Designing a minibinder against ribose-5-phosphate isomerase

The site on this Alteromonadales ribose-5-phosphate isomerase poses a problem of mixed chemistry. Its helical surface sets small nonpolar side chains among acidic and basic ones, so a binder has to cover the former without stranding the charges beside them. All structures and binding effects here are predictions from computer models of the interface, not measurements.

The target sequence is MKYGLIILVLLSSSAFANNELSVCESHQSKYEKQSCLNQLIEEKKRDLRVITAEVNAIVVSQEETGISRGLGKEFSLNTENFKTYLNSHCSLYLGAIGANMGTGSVVASMECEYVMLEQRIKALSFIKR

The starting binder, 63 residues long, is MTKEEAKKKLEEELSKSLAERAYKLMKSEEQAKELVEAAEKVVEEGYSDEAFTELFKILMKMQ

In silico complex, binder last:
Amino acid sequence: MKYGLIILVLLSSSAFANNELSVCESHQSKYEKQSCLNQLIEEKKRDLRVITAEVNAIVVSQEETGISRGLGKEFSLNTENFKTYLNSHCSLYLGAIGANMGTGSVVASMECEYVMLEQRIKALSFIKR
Amino acid sequence: MTKEEAKKKLEEELSKSLAERAYKLMKSEEQAKELVEAAEKVVEEGYSDEAFTELFKILMKMQ
């Protein structure tokens, strides 16, 4: 009983990173799960667009003060680097879990993309604070 | 326009996160209409930086 409780606590700690993903775990059909995940990803992409625009407005404001020249170009490069990193990380992830050998690769790829979008939104939100 | 109608419109046009943030800040139907009109301009202008800047100026007035 004592070791069972400890194991459950350790397993549940990873759930914080994937709470919204668990909404899609109730689907029995692969098609329904993929549709659910696509909807979550599209919503995160819309949130990301908005927070990116807000951070861009902050960046432009700082450049206009003359203190941080080139900050707009830096943010643009940072945005492109995130896109490249997302693709590289999720390719690494699929390889690391053996999913790029065919089985479950679509769902694993979608879950990886979701996690990366969530992390980016959090990082940009910290700038906006 | 009601706050609930504005929240739904903002969610549809821009994002759920922005809509939830705006819902907490809107205090009148006039403010709701103003925000929705700004969001419609963002979409109309193809998500231009200028239209987003105007939207965020309106939102910041409500804080």

Each candidate is compared with the parent sequence, meaning the best design so far. All mutations are in the binder, and target residues are marked as such.

Problem. Is S15E with F52W expected to increase affinity for the target?

Solution. No; a large decrease is expected, and the candidate cannot be placed reliably. In the parent, loop residue S15 rests against target R46 and D47 and hydrogen-bonds to the latter, while F52 in helix 4 covers target V50 and A53. Glutamate may repel the aspartate and tryptophan may crowd the small nonpolar patch, but their effects cannot be separated.

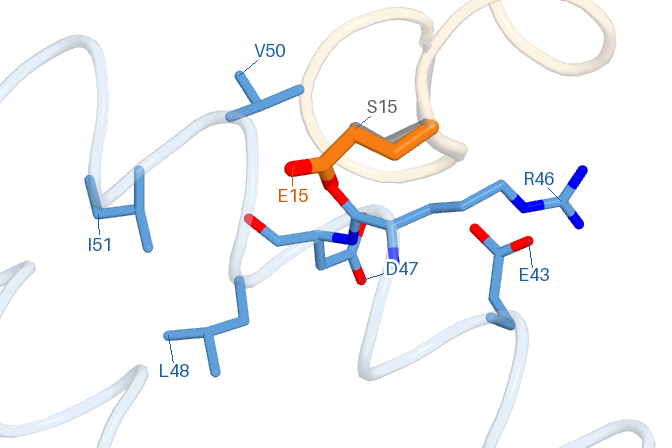
S15E, overlaid on the parent pose near target R46 and D47, with the old side chain gray, the new one orange and target residues blue. In every panel, a dashed line is a polar contact in that particular model; the description keeps to bonds found in a majority of the models.

Problem. Up, down or flat: how do L18E and D49Q affect predicted binding?

Solution. Down sharply, with no dependable pose. L18 in helix 2 lies against target V50, and D49 in helix 4 hydrogen-bonds to target N56. Glutamine can still form hydrogen bonds, so the likelier problem is the charge that L18E brings to a nonpolar contact.

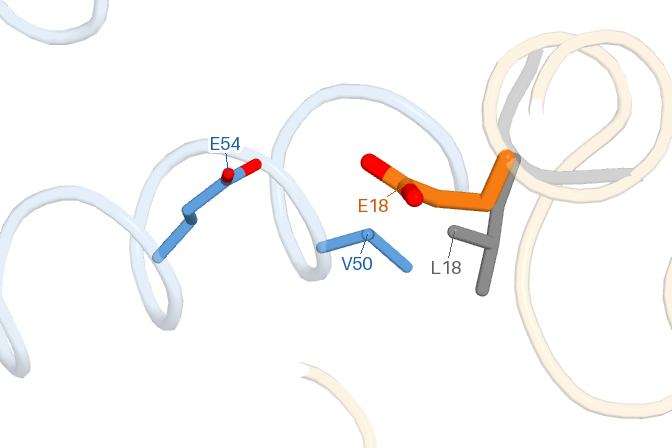
L18E, overlaid on the parent pose beside target V50 and E54.

Problem. Make a call on L14S with K16R: keep, cut or indifferent?

Solution. Cut; predicted binding is much worse and the placement uncertain. L14 in helix 1 only grazes target R46 and V50, and K16 in helix 2 bonds to target E43 through its backbone, as arginine could too. These contacts do not explain so large a loss.

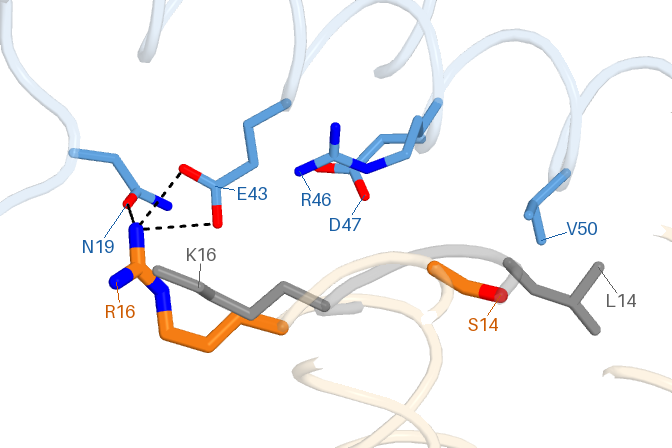
L14S and K16R with target E43, R46 and V50.

Problem. Do S15R and L18I make a stronger or a weaker predicted binder?

Solution. A far weaker one, without a reliable pose. Arginine might seem a good partner for target D47, but it is much longer than the serine that bonds there. Isoleucine stays nonpolar, yet branches closer to the backbone than leucine and may meet target V50 differently. Shape could matter at either position.

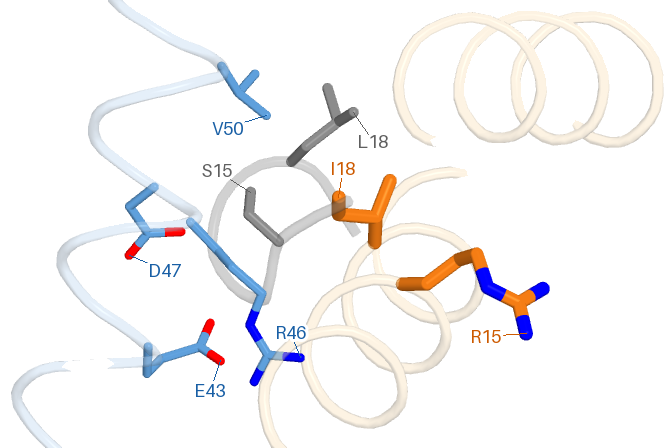
S15R and L18I, overlaid on the parent pose near target D47 and V50.

Problem. Which is predicted to bind more tightly, the K16R and L18R candidate or the parent sequence?

Solution. The parent, by a wide margin; the candidate finds no convincing pose. K16R preserves the charge of a residue that meets target E43 through its backbone. L18R puts a charged group where leucine covers target V50, plausibly repeating the mismatch of L18E, although K16R cannot be cleared.

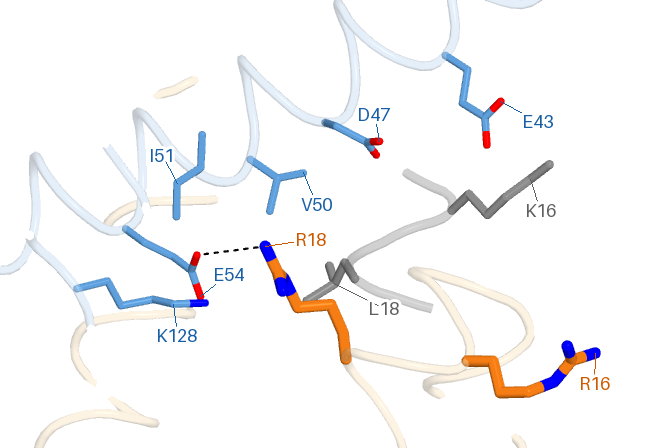
K16R and L18R with target E43, V50 and E54.

Problem. Rate R21K with F56Y as positive, negative or null for predicted affinity.

Solution. Strongly negative, most likely, and the pose is unresolved. R21 in helix 2 forms a salt bridge with target E54, despite the like charge of target K128 nearby. F56 in helix 4 contacts target V50, A53 and E54. Lysine's shorter reach may weaken the bridge, or tyrosine's hydroxyl may fit the patch poorly.

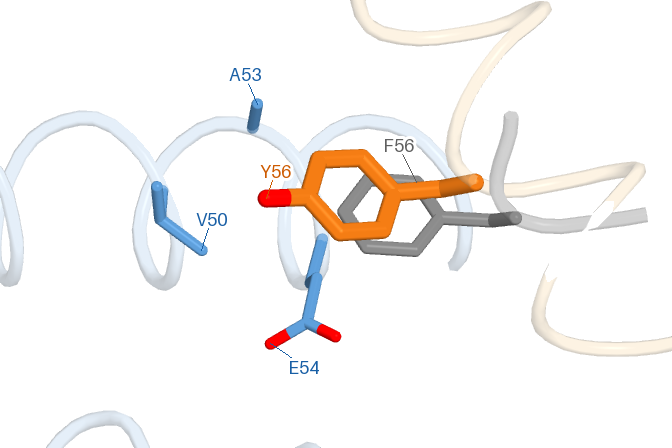
F56Y with target V50, A53 and E54.

Problem. Are L14D and F56K expected to increase affinity?

Solution. No; a steep drop is expected, with no trustworthy placement. Aspartate could in principle pair with target R46, and lysine with target E54. However, both replace nonpolar side chains next to target V50, and losing that cover may cost more than charge pairing returns.

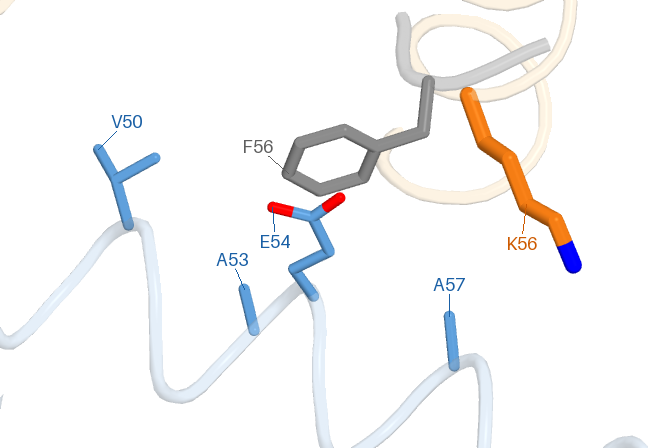
F56K, overlaid on the parent pose near target V50, A53 and E54.

Problem. Up, down or flat: what do E13L and L18F do to predicted binding?

Solution. Up, and this candidate becomes the parent sequence. E13 in helix 1 has no lasting target contact, whereas L13 brushes target R46. F18 keeps the contact with target V50, and its broad ring may cover the valine better, though neither mutation is tested alone. The gain comes despite loss of the hydrogen bond from D49 to target N56.

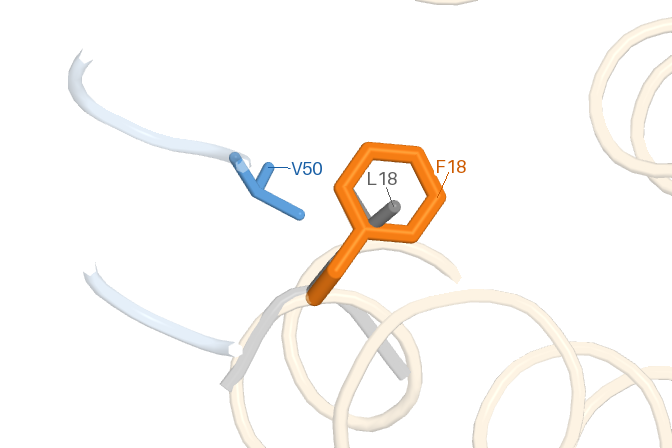
L18F beside target V50.

Problem. Keep, cut or indifferent: S15E with S17N?

Solution. Cut; modelled binding falls steeply and no pose is dependable. S17 in helix 2 now only skims target E43 and D47, so its contacts say little. S15E again replaces a hydrogen-bond partner of target D47 with a like charge, and its presence in two large losses makes it the main suspect.

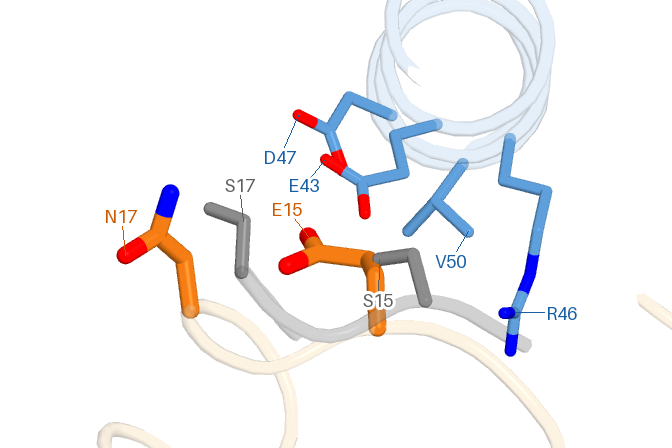
S15E and S17N near target E43, R46 and D47.

Problem. Do D49E and M60S give a stronger or a weaker predicted binder?

Solution. A stronger one, and both mutations are carried forward. In helix 4, D49 hardly reaches target N56, while E49, one methylene longer, hydrogen-bonds to it. That reach is a plausible source of the gain. Position 60 has no sustained contact before or after, although an indirect contribution remains possible.

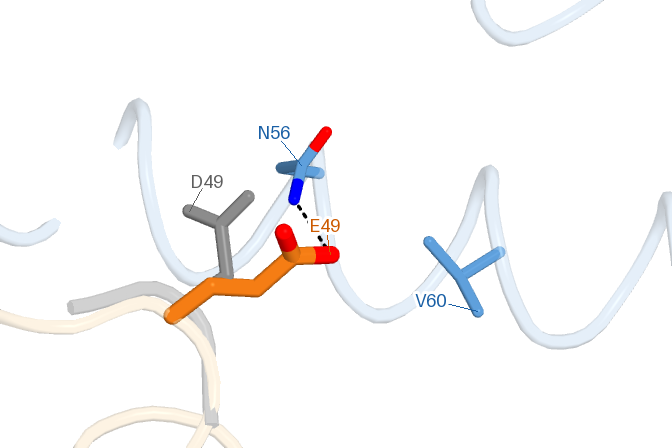
D49E with target N56 and V60.

Problem. Which is predicted to bind more tightly, the L14W and S17N candidate or the parent sequence?

Solution. The parent, by far; the candidate's placement is uncertain. L14 now bonds through its backbone to target R46 and sits against target V50, where tryptophan may be a poor match for leucine's shape. S17N alters only a glancing contact, but it also appears in an earlier loss.

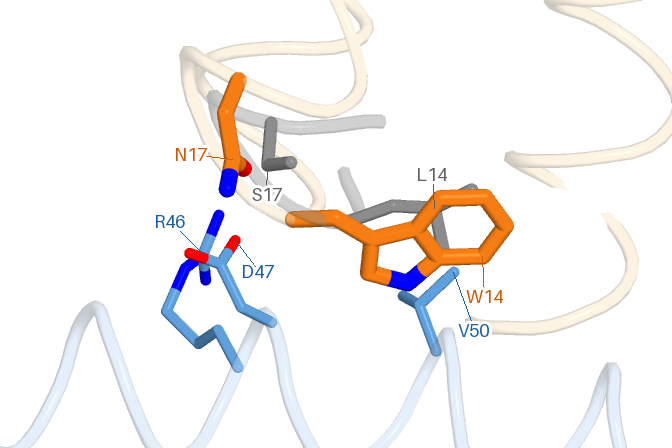
L14W and S17N, overlaid on the parent pose near target R46, D47 and V50.

Problem. Rate L13M with L14V as positive, negative or null for predicted affinity.

Solution. Very negative, most likely, with no reliable pose. L13 is marginal at target R46, so position 14 draws more suspicion. Valine is shorter than leucine and less favorable in a helix, and could disturb both the contact with target V50 and the backbone bond to target R46.

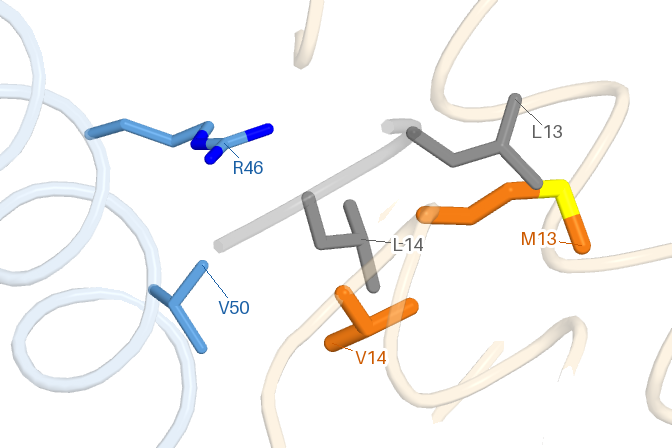
L13M and L14V with target R46 and V50.

Problem. Is L14F with Y47Q expected to increase affinity?

Solution. No; a large decrease is expected, and the pose is unresolved. Loop residue Y47 both hydrogen-bonds to target R49 and lies against it. Glutamine retains polarity but lacks the flat ring that suits an arginine. The simultaneous change of shape at position 14, beside target V50, could equally be responsible.

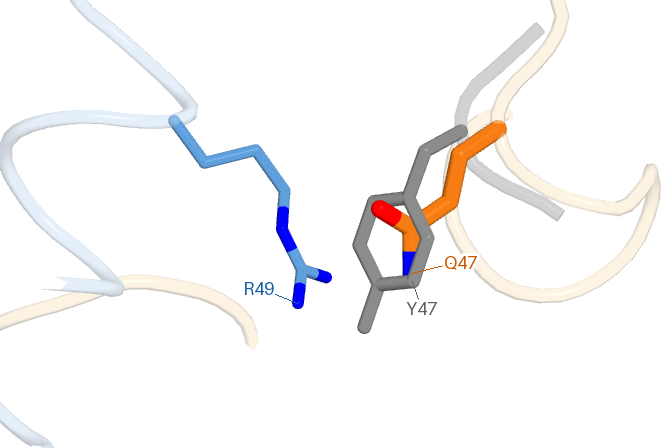
Y47Q, overlaid on the parent pose beside target R49.

Problem. Up, down or flat: how do E12K and Y47M affect predicted binding?

Solution. Down, though less drastically than with the previous candidate. In helix 1, K12 retains the backbone bond that E12 makes to target R46. M47 still leans on target R49 but loses tyrosine's hydrogen bond, while S17 gains a backbone bond to target D47. The missing bond may explain the decline, as might a new positive charge near target R46.

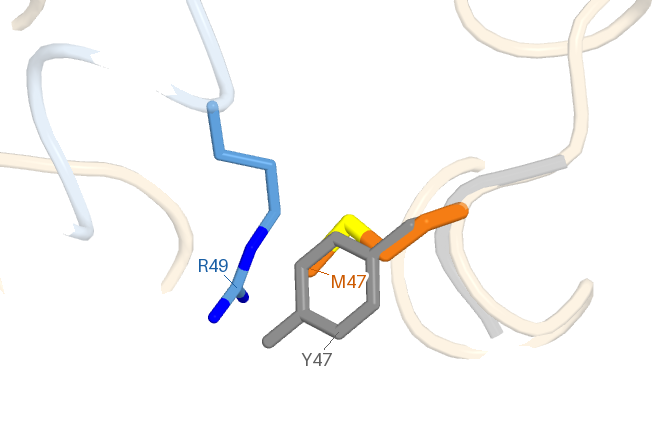
Y47M beside target R49.

Problem. Keep, cut or indifferent: K3L with F56I?

Solution. Keep; predicted binding improves, giving a new parent sequence. Position 3 in helix 1 makes no regular target contact either way. I56 holds target A53 and E54 but gives up target V50, and the pose shifts. Y47 gains contact with target R46 and a backbone bond to target R49, and F52 also reaches that arginine. S15 stops resting against target R46 and D47, though its hydrogen bond survives, and K16 loses its bond to target E43. The compact isoleucine may permit this reseating, but it is not tested apart from K3L.

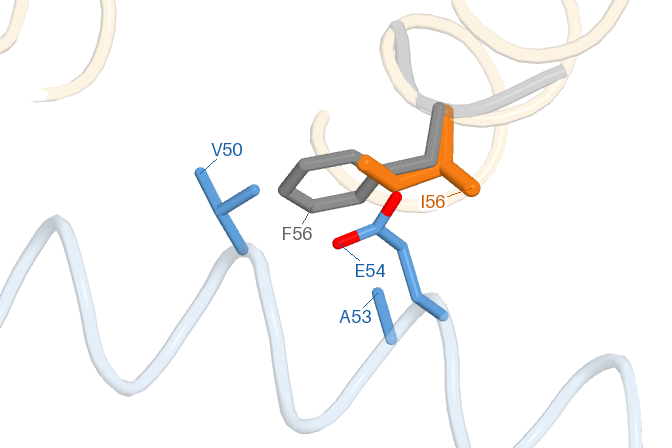
F56I near target V50, A53 and E54, with the old binder overlaid on the new pose.

Problem. Do L14E and K16I make a stronger or a weaker predicted binder?

Solution. A much weaker one, lacking a convincing pose. L14 bonds to target R46 through its backbone, and K16 now just grazes target E43. These contacts offer no clear explanation, though the nearby arginine evidently does not make an acid at position 14 sufficient.

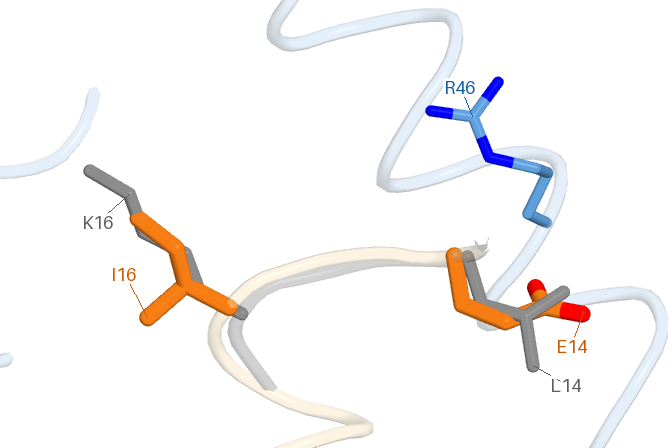
L14E and K16I, overlaid on the parent pose near target R46.

Problem. Which is predicted to bind more tightly, the L14N and I56M candidate or the parent sequence?

Solution. The parent, by a large margin; the candidate cannot be placed reliably. Asparagine is a poorer helix former than leucine and might displace the backbone that meets target R46. Methionine is longer and more flexible than isoleucine, and may sit less snugly on target A53 and E54.

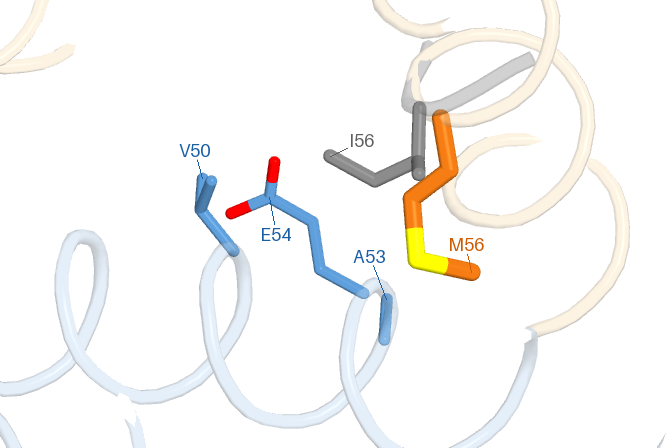
I56M, overlaid on the parent pose near target A53 and E54.

Problem. Rate F18M with I56Y as positive, negative or null for predicted affinity.

Solution. Heavily negative, most likely, with an uncertain pose. Methionine removes the rigid ring covering target V50, while tyrosine adds bulk and a hydroxyl where I56 meets target A53 and E54. Either could spoil the fit, and tyrosine at position 56 has now accompanied two losses.

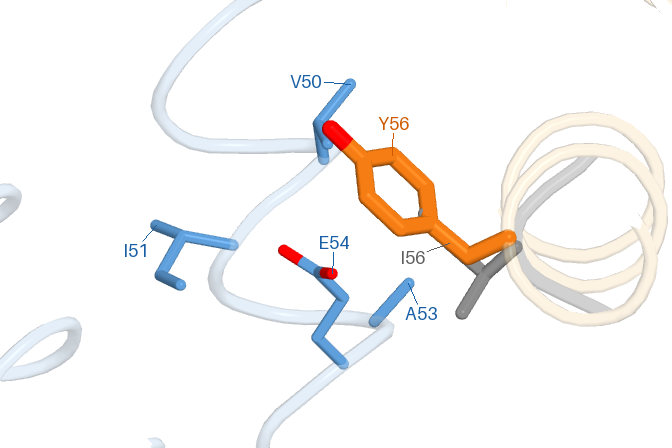
I56Y, overlaid on the parent pose near target V50, A53 and E54.

Problem. Is S15T with I56F expected to increase affinity?

Solution. No; a large decrease is expected, with no dependable pose. S15 lies against target E43 and hydrogen-bonds to target D47. Threonine keeps the hydroxyl, but its extra methyl may crowd the loop. Phenylalanine works at position 56 in earlier parents, so it may suit the shifted pose less well, or S15T may account for the loss.

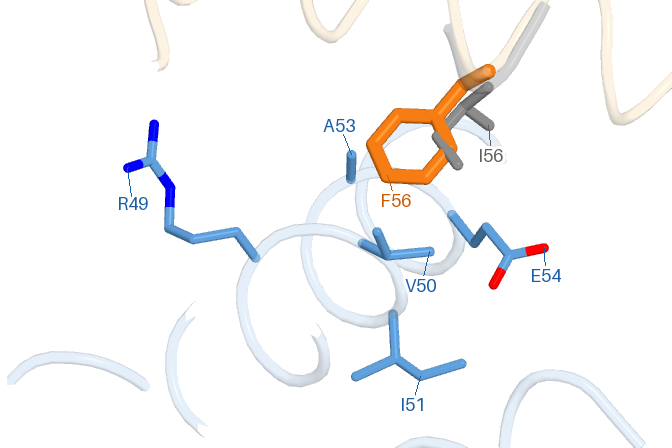
I56F, overlaid on the parent pose near target V50, A53 and E54.

The best design overall carries K3L, E13L, L18F, D49E, F56I and M60S. It is predicted to bind far better than the starting binder, and its interface is modelled with confidence.

Its sequence is MTLEEAKKKLEELLSKSFAERAYKLMKSEEQAKELVEAAEKVVEEGYSEEAFTELIKILSKMQ

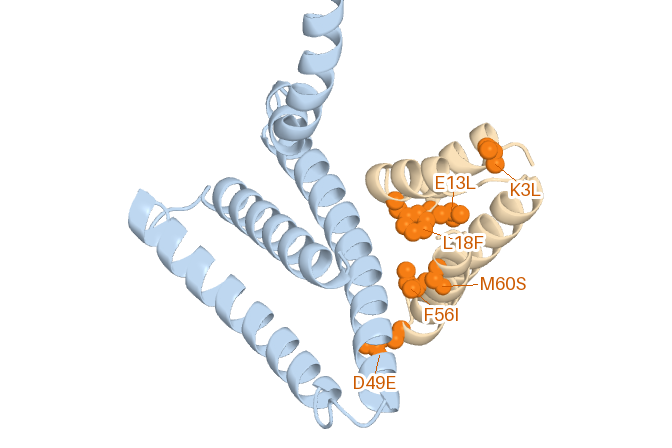
The whole final complex, with the target pale blue, the binder pale orange and side chains that differ from the start as orange spheres.

For this target, the predictions favor a nonpolar center: F18 and F52 over target V50, with F52 also against target R49, and a compact I56 on target A53 and E54. Around it they favor a small hydroxyl at position 15 for target D47, arginine at 21 for target E54, and tyrosine at 47 against target R46 and R49. Leucine is preferred at 14, whose backbone bonds to target R46; every candidate replacing it is predicted to be much worse. Glutamate at 49 is retained, though its bond to target N56 is not among the final contacts.

The predictions disfavor charges at positions 14, 18 and 56, anything larger than serine at 15, and loss of the tyrosine at 47. Even conservative substitutions accompany large predicted losses, suggesting that shape matters along with chemistry. Because mutations come in pairs throughout, each single-position preference remains an inference.